Scientist: The target is a pyridoxamine 5'-phosphate oxidase N-terminal domain-containing protein from bacteria: MRLKKPLERLFERERVCRVATAGLRGMPHLVPVCQVVAEGKIYFASGNDGRKALNLAANPRIAVTIDLYSDDWTHVKGVMVQGRARLHASGPRFRKIRALLYRKYPQYPREAALDESDSVVVEVTPTRVFTWGLGEPP

The starting antibody Fv, numbered sequentially along each chain, is: VH: EVQLQQSGAELVKPGASVKISCKASGYTFTKYLMNWVKQSRGKSLEWIGYILVALGVTNYNQRFKGKATLTVDKSSSTAYIQLNSLTSEDSAVYYCARNLELTPSPLDYWGQGTSVTVSS VL: DIVMTQTTSSLSASLGDRVTISCRASQDLFGFLNWYQQKPDGTVKLLLYYASELQSGVPSRFSGSGSGTDYSLTISNLEPEDIATYYCQQSFDITPTFGGGTKLEIK

Structure prediction before any mutation:
Amino acid sequence: MRLKKPLERLFERERVCRVATAGLRGMPHLVPVCQVVAEGKIYFASGNDGRKALNLAANPRIAVTIDLYSDDWTHVKGVMVQGRARLHASGPRFRKIRALLYRKYPQYPREAALDESDSVVVEVTPTRVFTWGLGEPP
Amino acid sequence: EVQLQQSGAELVKPGASVKISCKASGYTFTKYLMNWVKQSRGKSLEWIGYILVALGVTNYNQRFKGKATLTVDKSSSTAYIQLNSLTSEDSAVYYCARNLELTPSPLDYWGQGTSVTVSS
Amino acid sequence: DIVMTQTTSSLSASLGDRVTISCRASQDLFGFLNWYQQKPDGTVKLLLYYASELQSGVPSRFSGSGSGTDYSLTISNLEPEDIATYYCQQSFDITPTFGGGTKLEIK
């Protein structure tokens, strides 16, 4: 499944989303990531020995959320995407997404350069999408 | 070039155990999962499980829990499957196979297979 | 477990023919469907992955298509080395499963 255009724009505009992963034993790990969107899929980078990468190496199920909080609670908004992950350690997809991340976050090449020796690109294929407060279907 | 070289054919008696090796070369052994697949004569392929080589973490098909034990020796880049309490239903060809990606994924390189025959 | 069905267990075709092998899943795979070739000597190779991606070194006469629960492998211009059994396999679930195989014979 591919994200619809309004949701692609939301994930591209927002600076951070939160990703939930779990290994085979099921303990959740939930952390913020810097994301980009391409071809209706969500991408982010991870250290190849980080908890989320280790979790996904054993269990490729993932959930991703963005919330748009408002003190007027009739205007709270958000999205939760459930998906299936792939890990790219090298090759054209790794390089393409690295370029997109570097364009969105100029901090990456200076402060946390993504290298095939220590990094992976996570590709999230959406399987279910839930929204609240957005007014558009997923 | 990626190669997976398996140990030779085994003829064993019921109730015994067997341990099959799979020597990996041509890639960084610890970056990938190693899978094992069973094929009984005239039947389809059946996934047994994998081992995440870096951590020794295993995931088994429920049908093979208690039957198969997956291990690795990182220093020799070798994966192993041990099959216990063998019966005639365990007679099959056993393959090791590497994941294409660092997640459960397509199996891009396969060993040549190891025939196990459990005689009565 | 996700059940993979290849209703055609064997096919016979002539050199140069176009052959299509079908595979059906018991649930949506979201494109996480792969194809393997097993030669008569037992050698297994990955042909196509994620429905339509061609593995390195595989001739372009092999192609894949499909989505959801229905997938197919097409071999155009059948050659003698294509004598093999072809298996589909889902890699969507944490427990991957294979179809029953389709044996291809050349007349």
């Amino acid at each position: 499944m591919r994200l619809k255009k309004p949701l692609e724009r939301l994930f591209e505009r927002e600076r951070v989303c939160r990703v939930a992963t779990a290994g085979l034993r099921g303990m959740p790990h939930l952390v913020p990531v810097c994301q980009v969107v391409a071809e209706g899929k969500i991408y982010f980078a991870s250290g190849n020995d980080g908890r989320k990468a280790l979790n996904l190496a054993a269990n490729p199920r993932i959930a991703v959320t963005i919330d748009l909080y408002s003190d007027d609670w009739t205007h709270v908004k958000g999205v939760m995407v459930q998906g299936r992950a792939r890990l790219h350690a090298s090759g054209p997809r790794f390089r393409k997404i690295r370029a997109l991340l570097y364009r969105k976050y100029p901090q990456y090449p200076r402060e946390a350069a993504l290298d095939e020796s220590d990094s992976v690109v996570v590709e999230v294929t959406p399987t279910r999408v839930f929204t609240w407060g957005l007014g558009e279907p997923p | 070039e990626v190669q997976l070289q398996q140990s030779g054919a085994e003829l064993v008696k019921p109730g015994a155990s067997v341990k099959i090796s799979c020597k990996a070369s041509g890639y960084t052994f610890t970056k990938y999962l190693m899978n094992w697949v069973k094929q009984s004569r005239g039947k389809s392929l059946e996934w047994i499980g994998y081992i995440l080589v870096a951590l020794g973490v295993t995931n088994y098909n429920q049908r093979f829990k208690g039957k198969a034990t997956l291990t690795v020796d990182k220093s020799s880049s070798t994966a192993y499957i041990q099959l216990n309490s063998l019966t005639s239903e365990d007679s099959a060809v056993y393959y090791c196979a590497r994941n294409l990606e660092l997640t459960p994924s397509p199996l891009d390189y396969w060993g040549q297979g190891t025939s196990v025959t459990v005689s009565s | 477990d996700i059940v993979m069905t290849q209703t055609t267990s064997s096919l016979s075709a002539s050199l140069g023919d176009r052959v299509t092998i079908s595979c059906r899943a018991s649930q949506d795979l979201f494109g996480f469907l792969n194809w393997y070739q097993q030669k008569p000597d037992g050698t297994v190779k990955l042909l196509l992955y994620y429905a339509s991606e061609l593995q390195s070194g595989v001739p372009s006469r092999f192609s894949g298509s499909g989505s959801g629960t229905d997938y197919s492998l097409t071999i155009s211009n059948l050659e003698p080395e294509d004598i093999a059994t072809y298996y589909c396999q889902q890699s969507f679930d944490i427990t991957p499963t294979f179809g029953g195989g389709t044996k291809l014979e050349i007349k």

Colleague: Every structure and binding outcome here is computed, not measured.

Scientist: How does predicted affinity respond to VH N59R + VL I94F?

Colleague: It falls sharply. VH N59 rests against target L24, while VL I94 grazes target L24, A58, N59 and R61. Both replacements are larger and may crowd this patch, but the variant has no reliable pose.

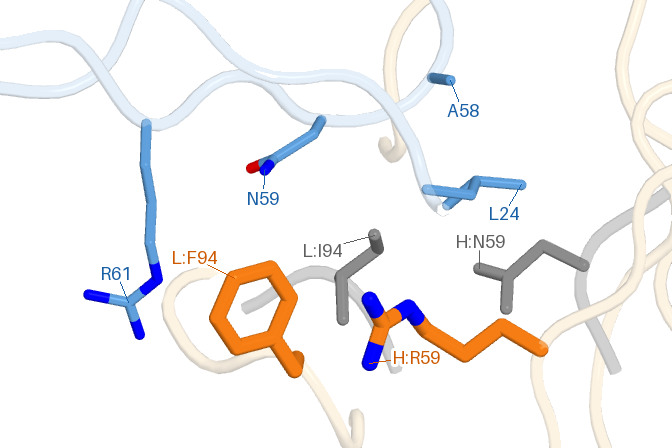
VL I94F and VH N59R near target L24, A58, N59 and R61, with old side chains gray, new ones orange and target residues blue. Only one of the repeated predictions is pictured each time, with dashes for its possible hydrogen bonds; the discussion ignores those that don't recur across predictions.

Scientist: Would you estimate that VH N59K + VL F32L strengthens, weakens or preserves binding?

Colleague: Weakens it greatly, by this estimate. VL F32 lies against target R84, R86 and T125, and leucine lacks its flat face for arginines to stack on. With the complex unsettled, the lysine is equally suspect.

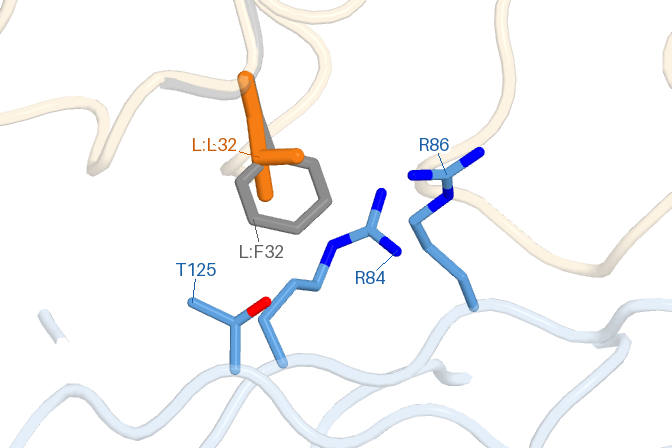
VL F32L on the earlier pose, near target R84, R86 and T125.

Scientist: Does VH Y50G + VL F92S favour or disfavour binding?

Colleague: It strongly disfavours predicted binding. VH Y50 hydrogen-bonds to the target's A58 backbone, and VL F92 contacts target R84 and T127. Removing both rings probably hollows out the interface, though the new arrangement is uncertain.

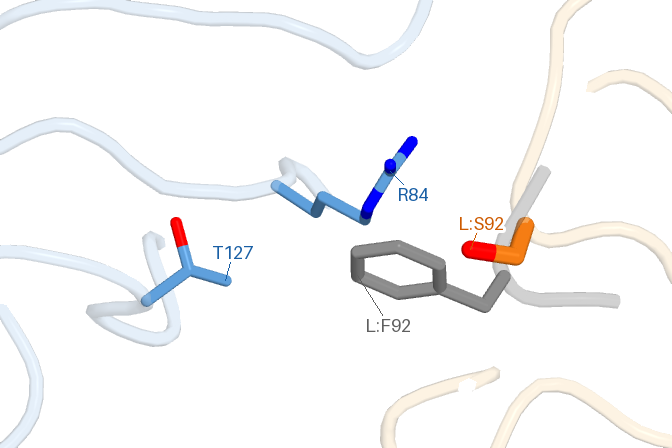
VL F92S near target R84 and T127.

Scientist: What happens with VH L52M + VH N59R?

Colleague: Predicted affinity drops steeply, with no dependable pose. VH L52 normally covers target A57. Every variant so far with a long, positive residue at VH 59 fares badly, but each includes another change.

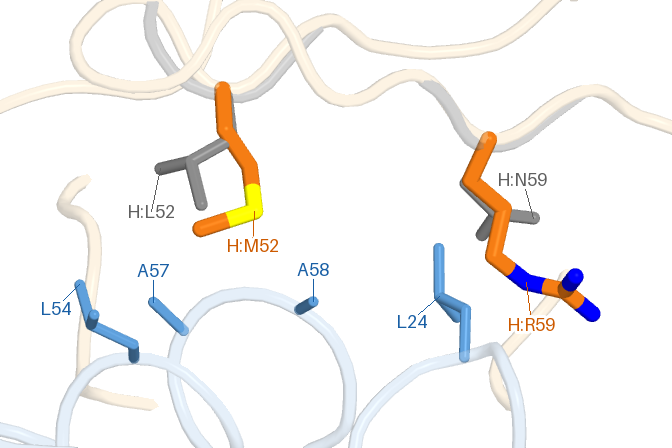
VH L52M and VH N59R on the earlier pose, near target L24, L54, A57 and A58.

Scientist: What is your estimate for VH L33F + VH P104R?

Colleague: Much weaker predicted binding, and an uncertain complex. VH L33 only brushes target A57, but VH P104 nestles against target A58 and P60, its backbone hydrogen-bonding to R84. Arginine might disturb that loop and repel R84.

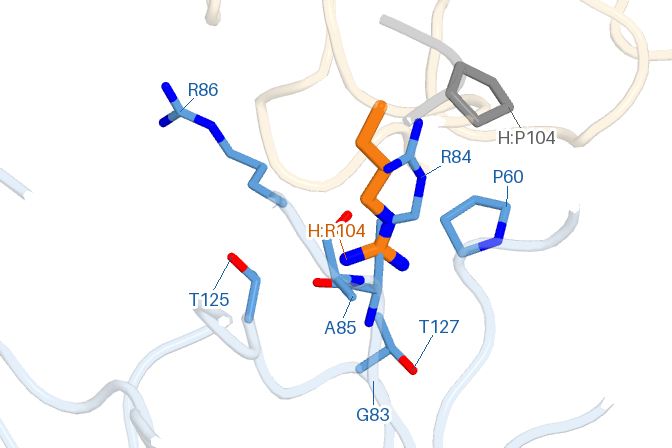
VH P104R on the earlier pose, near target P60, R84 and R86.

Scientist: Is VH L55E + VL F30H favourable?

Colleague: It favours predicted binding and becomes the running best. VL H30 keeps the contact with target T127 and hydrogen-bonds to the M1 backbone. VH E55 still grazes target L54 and now approaches the oppositely charged R51. VH T103 also gains a hydrogen bond to the target's L56 backbone. Either change could be responsible.

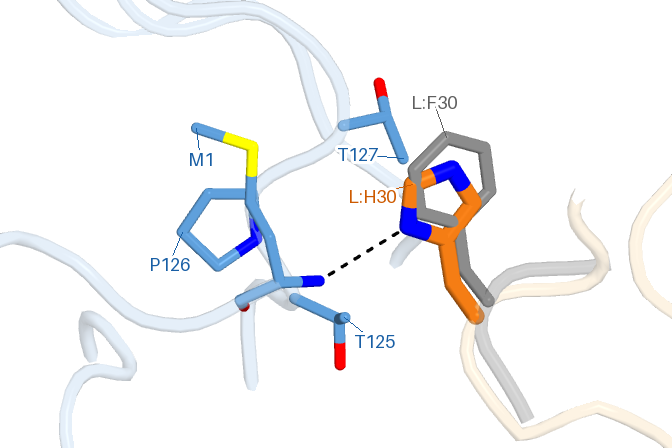
VL F30H near target M1 and T127.

Scientist: Describe the effect of VH E101W + VL H30W.

Colleague: Predicted affinity plunges. Tryptophan cannot replace VH E101's salt bridge to target R86, and it may be too bulky at VL 30, beside target M1 and T127. Neither ring can be placed reliably.

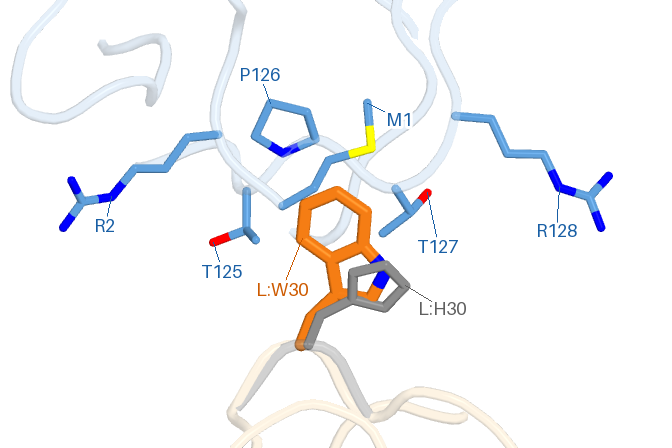
VL H30W on the earlier pose, near target M1, R2 and T127.

Scientist: Does VH L102Q + VL F32L strengthen or weaken binding?

Colleague: Weakens it considerably, by this estimate. VH L102 makes a hydrophobic contact with target L87, which glutamine presumably suits less well. The ring beside target R84 and R86 also goes, and no clear pose emerges.

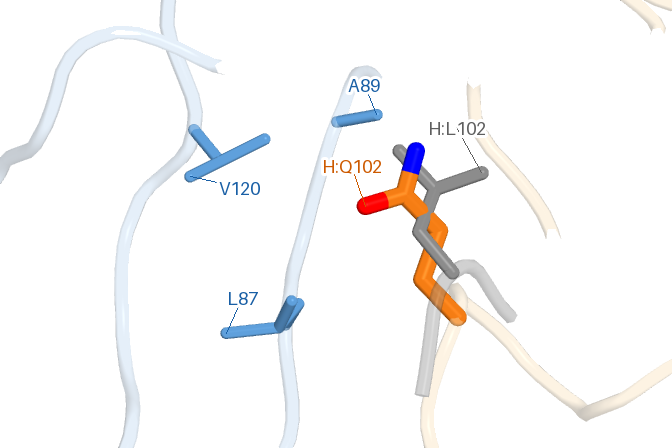
VH L102Q near target L87, A89 and V120.

Scientist: Comment on VH T103Y + VL F32Q.

Colleague: It heavily disfavours predicted binding, leaving the docking uncertain. VH T103 fits among target L56, R86 and L87, where tyrosine may lack room. All the variants lacking VL F32 fare badly, suggesting its ring matters, although none isolates it.

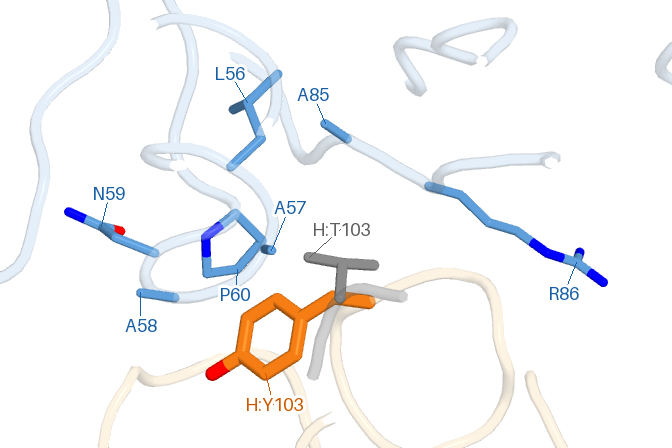
VH T103Y near target L56, P60 and R86.

Scientist: Where does VH Y50R + VL Y49H take affinity?

Colleague: Far lower, in the prediction. VH R50 loses the tyrosine's hydrogen bond to target A58 and finds no lasting partner. Framework position VL 49 skims target R86 before and after. VL E53 gains a salt bridge to R86, while VH T103 loses its bond to target L56.

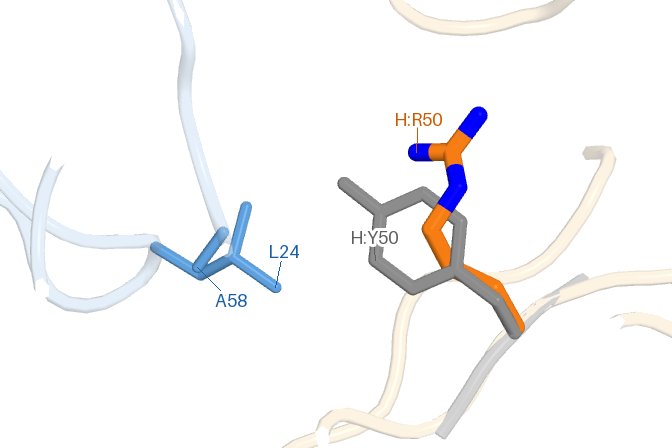
VH Y50R near target L24 and A58.

Scientist: How would you judge VH V53P + VL I94L?

Colleague: It strengthens binding, by this estimate, and becomes the running best. VL 94 shifts from target N59 and R61 to P60 and R61, so leucine's shape may fit better. VH 53 makes no sustained contact either way, though proline could stiffen its loop. The VL E53 gain and VH T103 loss match the previous trial, so they alone cannot explain this.

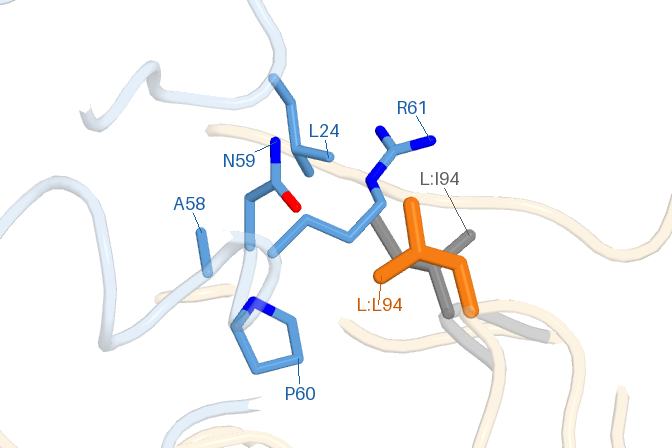
VL I94L near target N59, P60 and R61.

Scientist: Does VH K31Q + VH E55M help or hinder?

Colleague: It disfavours predicted binding. In the running best, VH E55 forms a salt bridge with target R51, which methionine trades for contact with L54. That lost charge pair is the likelier cause, since VH 31 gives up only a faint touch on target N48.

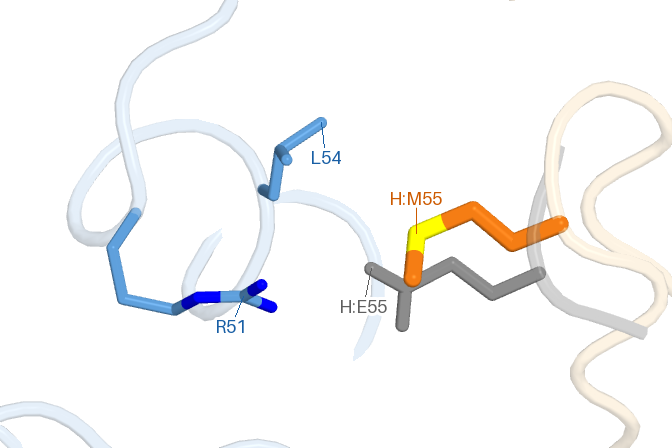
VH E55M near target R51 and L54.

Scientist: What does VH P106G + VL H30F do?

Colleague: Predicted affinity rises sharply, making this the running best. The restored VL F30 keeps target T127 but drops the hydrogen bond to M1. VH 106 has no stable target contact either way, yet glycine may let CDR-H3 resettle. VH E55 now leans on target L54, VH T103 meets P60, and VL Y50 hydrogen-bonds to K41. VH P104 releases target A58, VL F32 releases T125, and VL E53 loses its salt bridge. These exchanges don't reveal which change matters more.

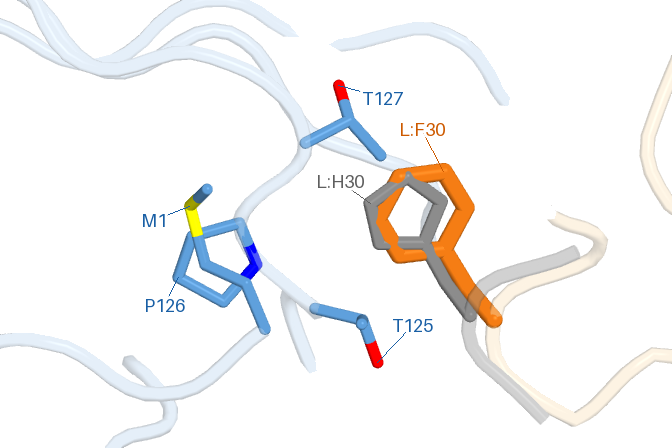
VL H30F near target M1 and T127.

Scientist: What do you expect from VH E101Q + VL F30S?

Colleague: Much weaker binding, by this estimate. Neutral VH Q101 loses the salt bridge to target R86, and VL S30 loses the contact with T127. Both retain only glancing contacts, and VH T103 leaves target P60. VL E53 pairs with R86 again, apparently without compensating.

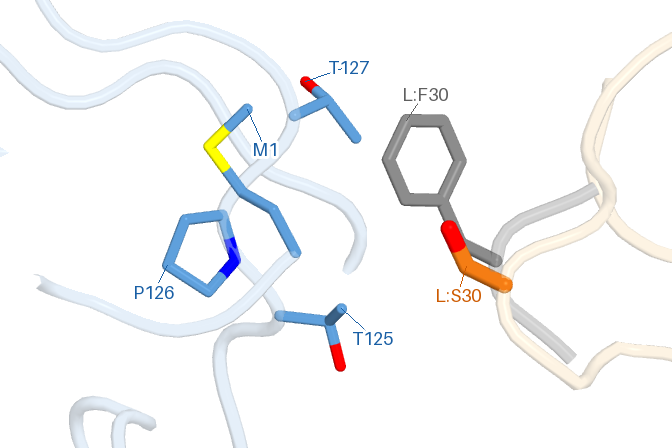
VL F30S near target M1, T125 and T127.

Scientist: Which way does VH L102A + VL F30K go?

Colleague: It strongly disfavours predicted binding. VH A102 still touches target L87, and VL K30 still touches T127, so the contacts don't explain it. Perhaps alanine buries less surface, or lysine's charge is unwelcome.

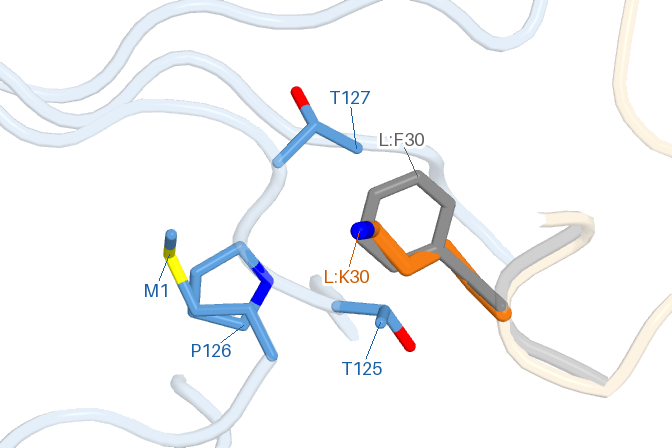
VL F30K near target M1 and T127.

Scientist: How does affinity move with VH L33V + VL L94R?

Colleague: It is predicted to fall a long way, with no trustworthy pose. VH L33 barely reaches target A57 and A58, and valine is shorter still. VL L94 sits against target N59 and R61, where another arginine could be repelled.

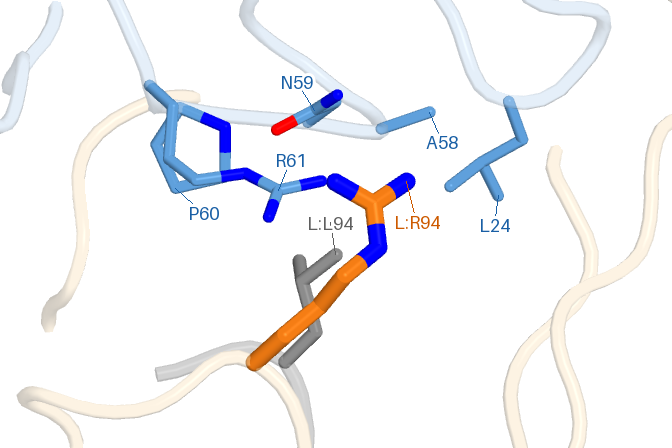
VL L94R on the earlier pose, near target N59, P60 and R61.

Scientist: And your estimate for VH L52D + VL Y50R?

Colleague: Binding weakens greatly, by this estimate. Aspartate puts charge against nonpolar target A57. Arginine replaces a tyrosine that hydrogen-bonds to target K41 and lies against R86, both positive. Either mismatch could explain the unresolved complex.

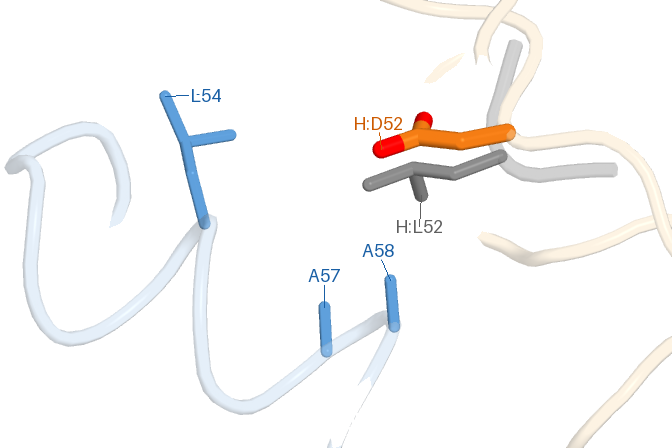
VH L52D on the earlier pose, near target L54, A57 and A58.

Scientist: Which design comes out best overall?

Colleague: The one carrying VH V53P + VH L55E + VH P106G + VL I94L, with VL F30 restored. It has a confidently modelled interface and far better predicted binding than the start: VH: EVQLQQSGAELVKPGASVKISCKASGYTFTKYLMNWVKQSRGKSLEWIGYILPAEGVTNYNQRFKGKATLTVDKSSSTAYIQLNSLTSEDSAVYYCARNLELTPSGLDYWGQGTSVTVSS VL: DIVMTQTTSSLSASLGDRVTISCRASQDLFGFLNWYQQKPDGTVKLLLYYASELQSGVPSRFSGSGSGTDYSLTISNLEPEDIATYYCQQSFDLTPTFGGGTKLEIK

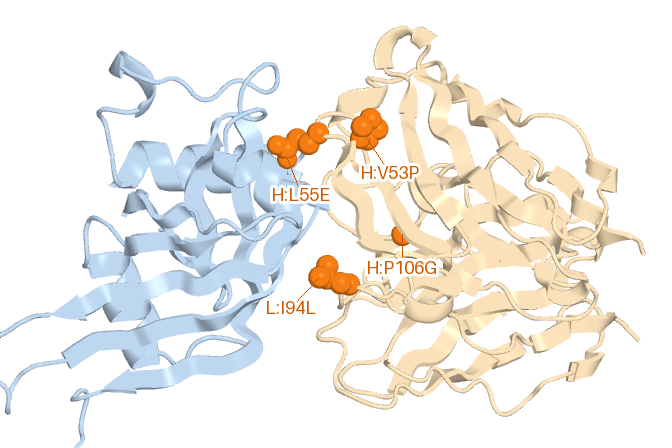
The final complex, target pale blue and binder pale orange, with side chains differing from the start as orange spheres.

Scientist: What does this target want from a binder?

Colleague: The predictions favour acids and aromatic rings around its positive residues. VH E101 pairs with target R86, and VH E55 with R51. VL F32, Y50 and F92 cover target R84 and R86, while the backbones of VH P104, VL S91 and VL F92 hydrogen-bond to R84.

Nearby, they favour leucines: VH L52 on target A57, VH L102 on L87, and VL L94 beside R61. They also favour keeping VH Y50 for the target's A58 backbone, VH N59 beside L24, compact VH T103 by P60, and VL F30 on T127. VH P53 and G106 may help through loop shape.

Avoid adding arginine or lysine at this interface, removing those acids or rings, or forcing bulk into CDR-H3. Because every trial pairs two changes, each single-position preference remains an inference.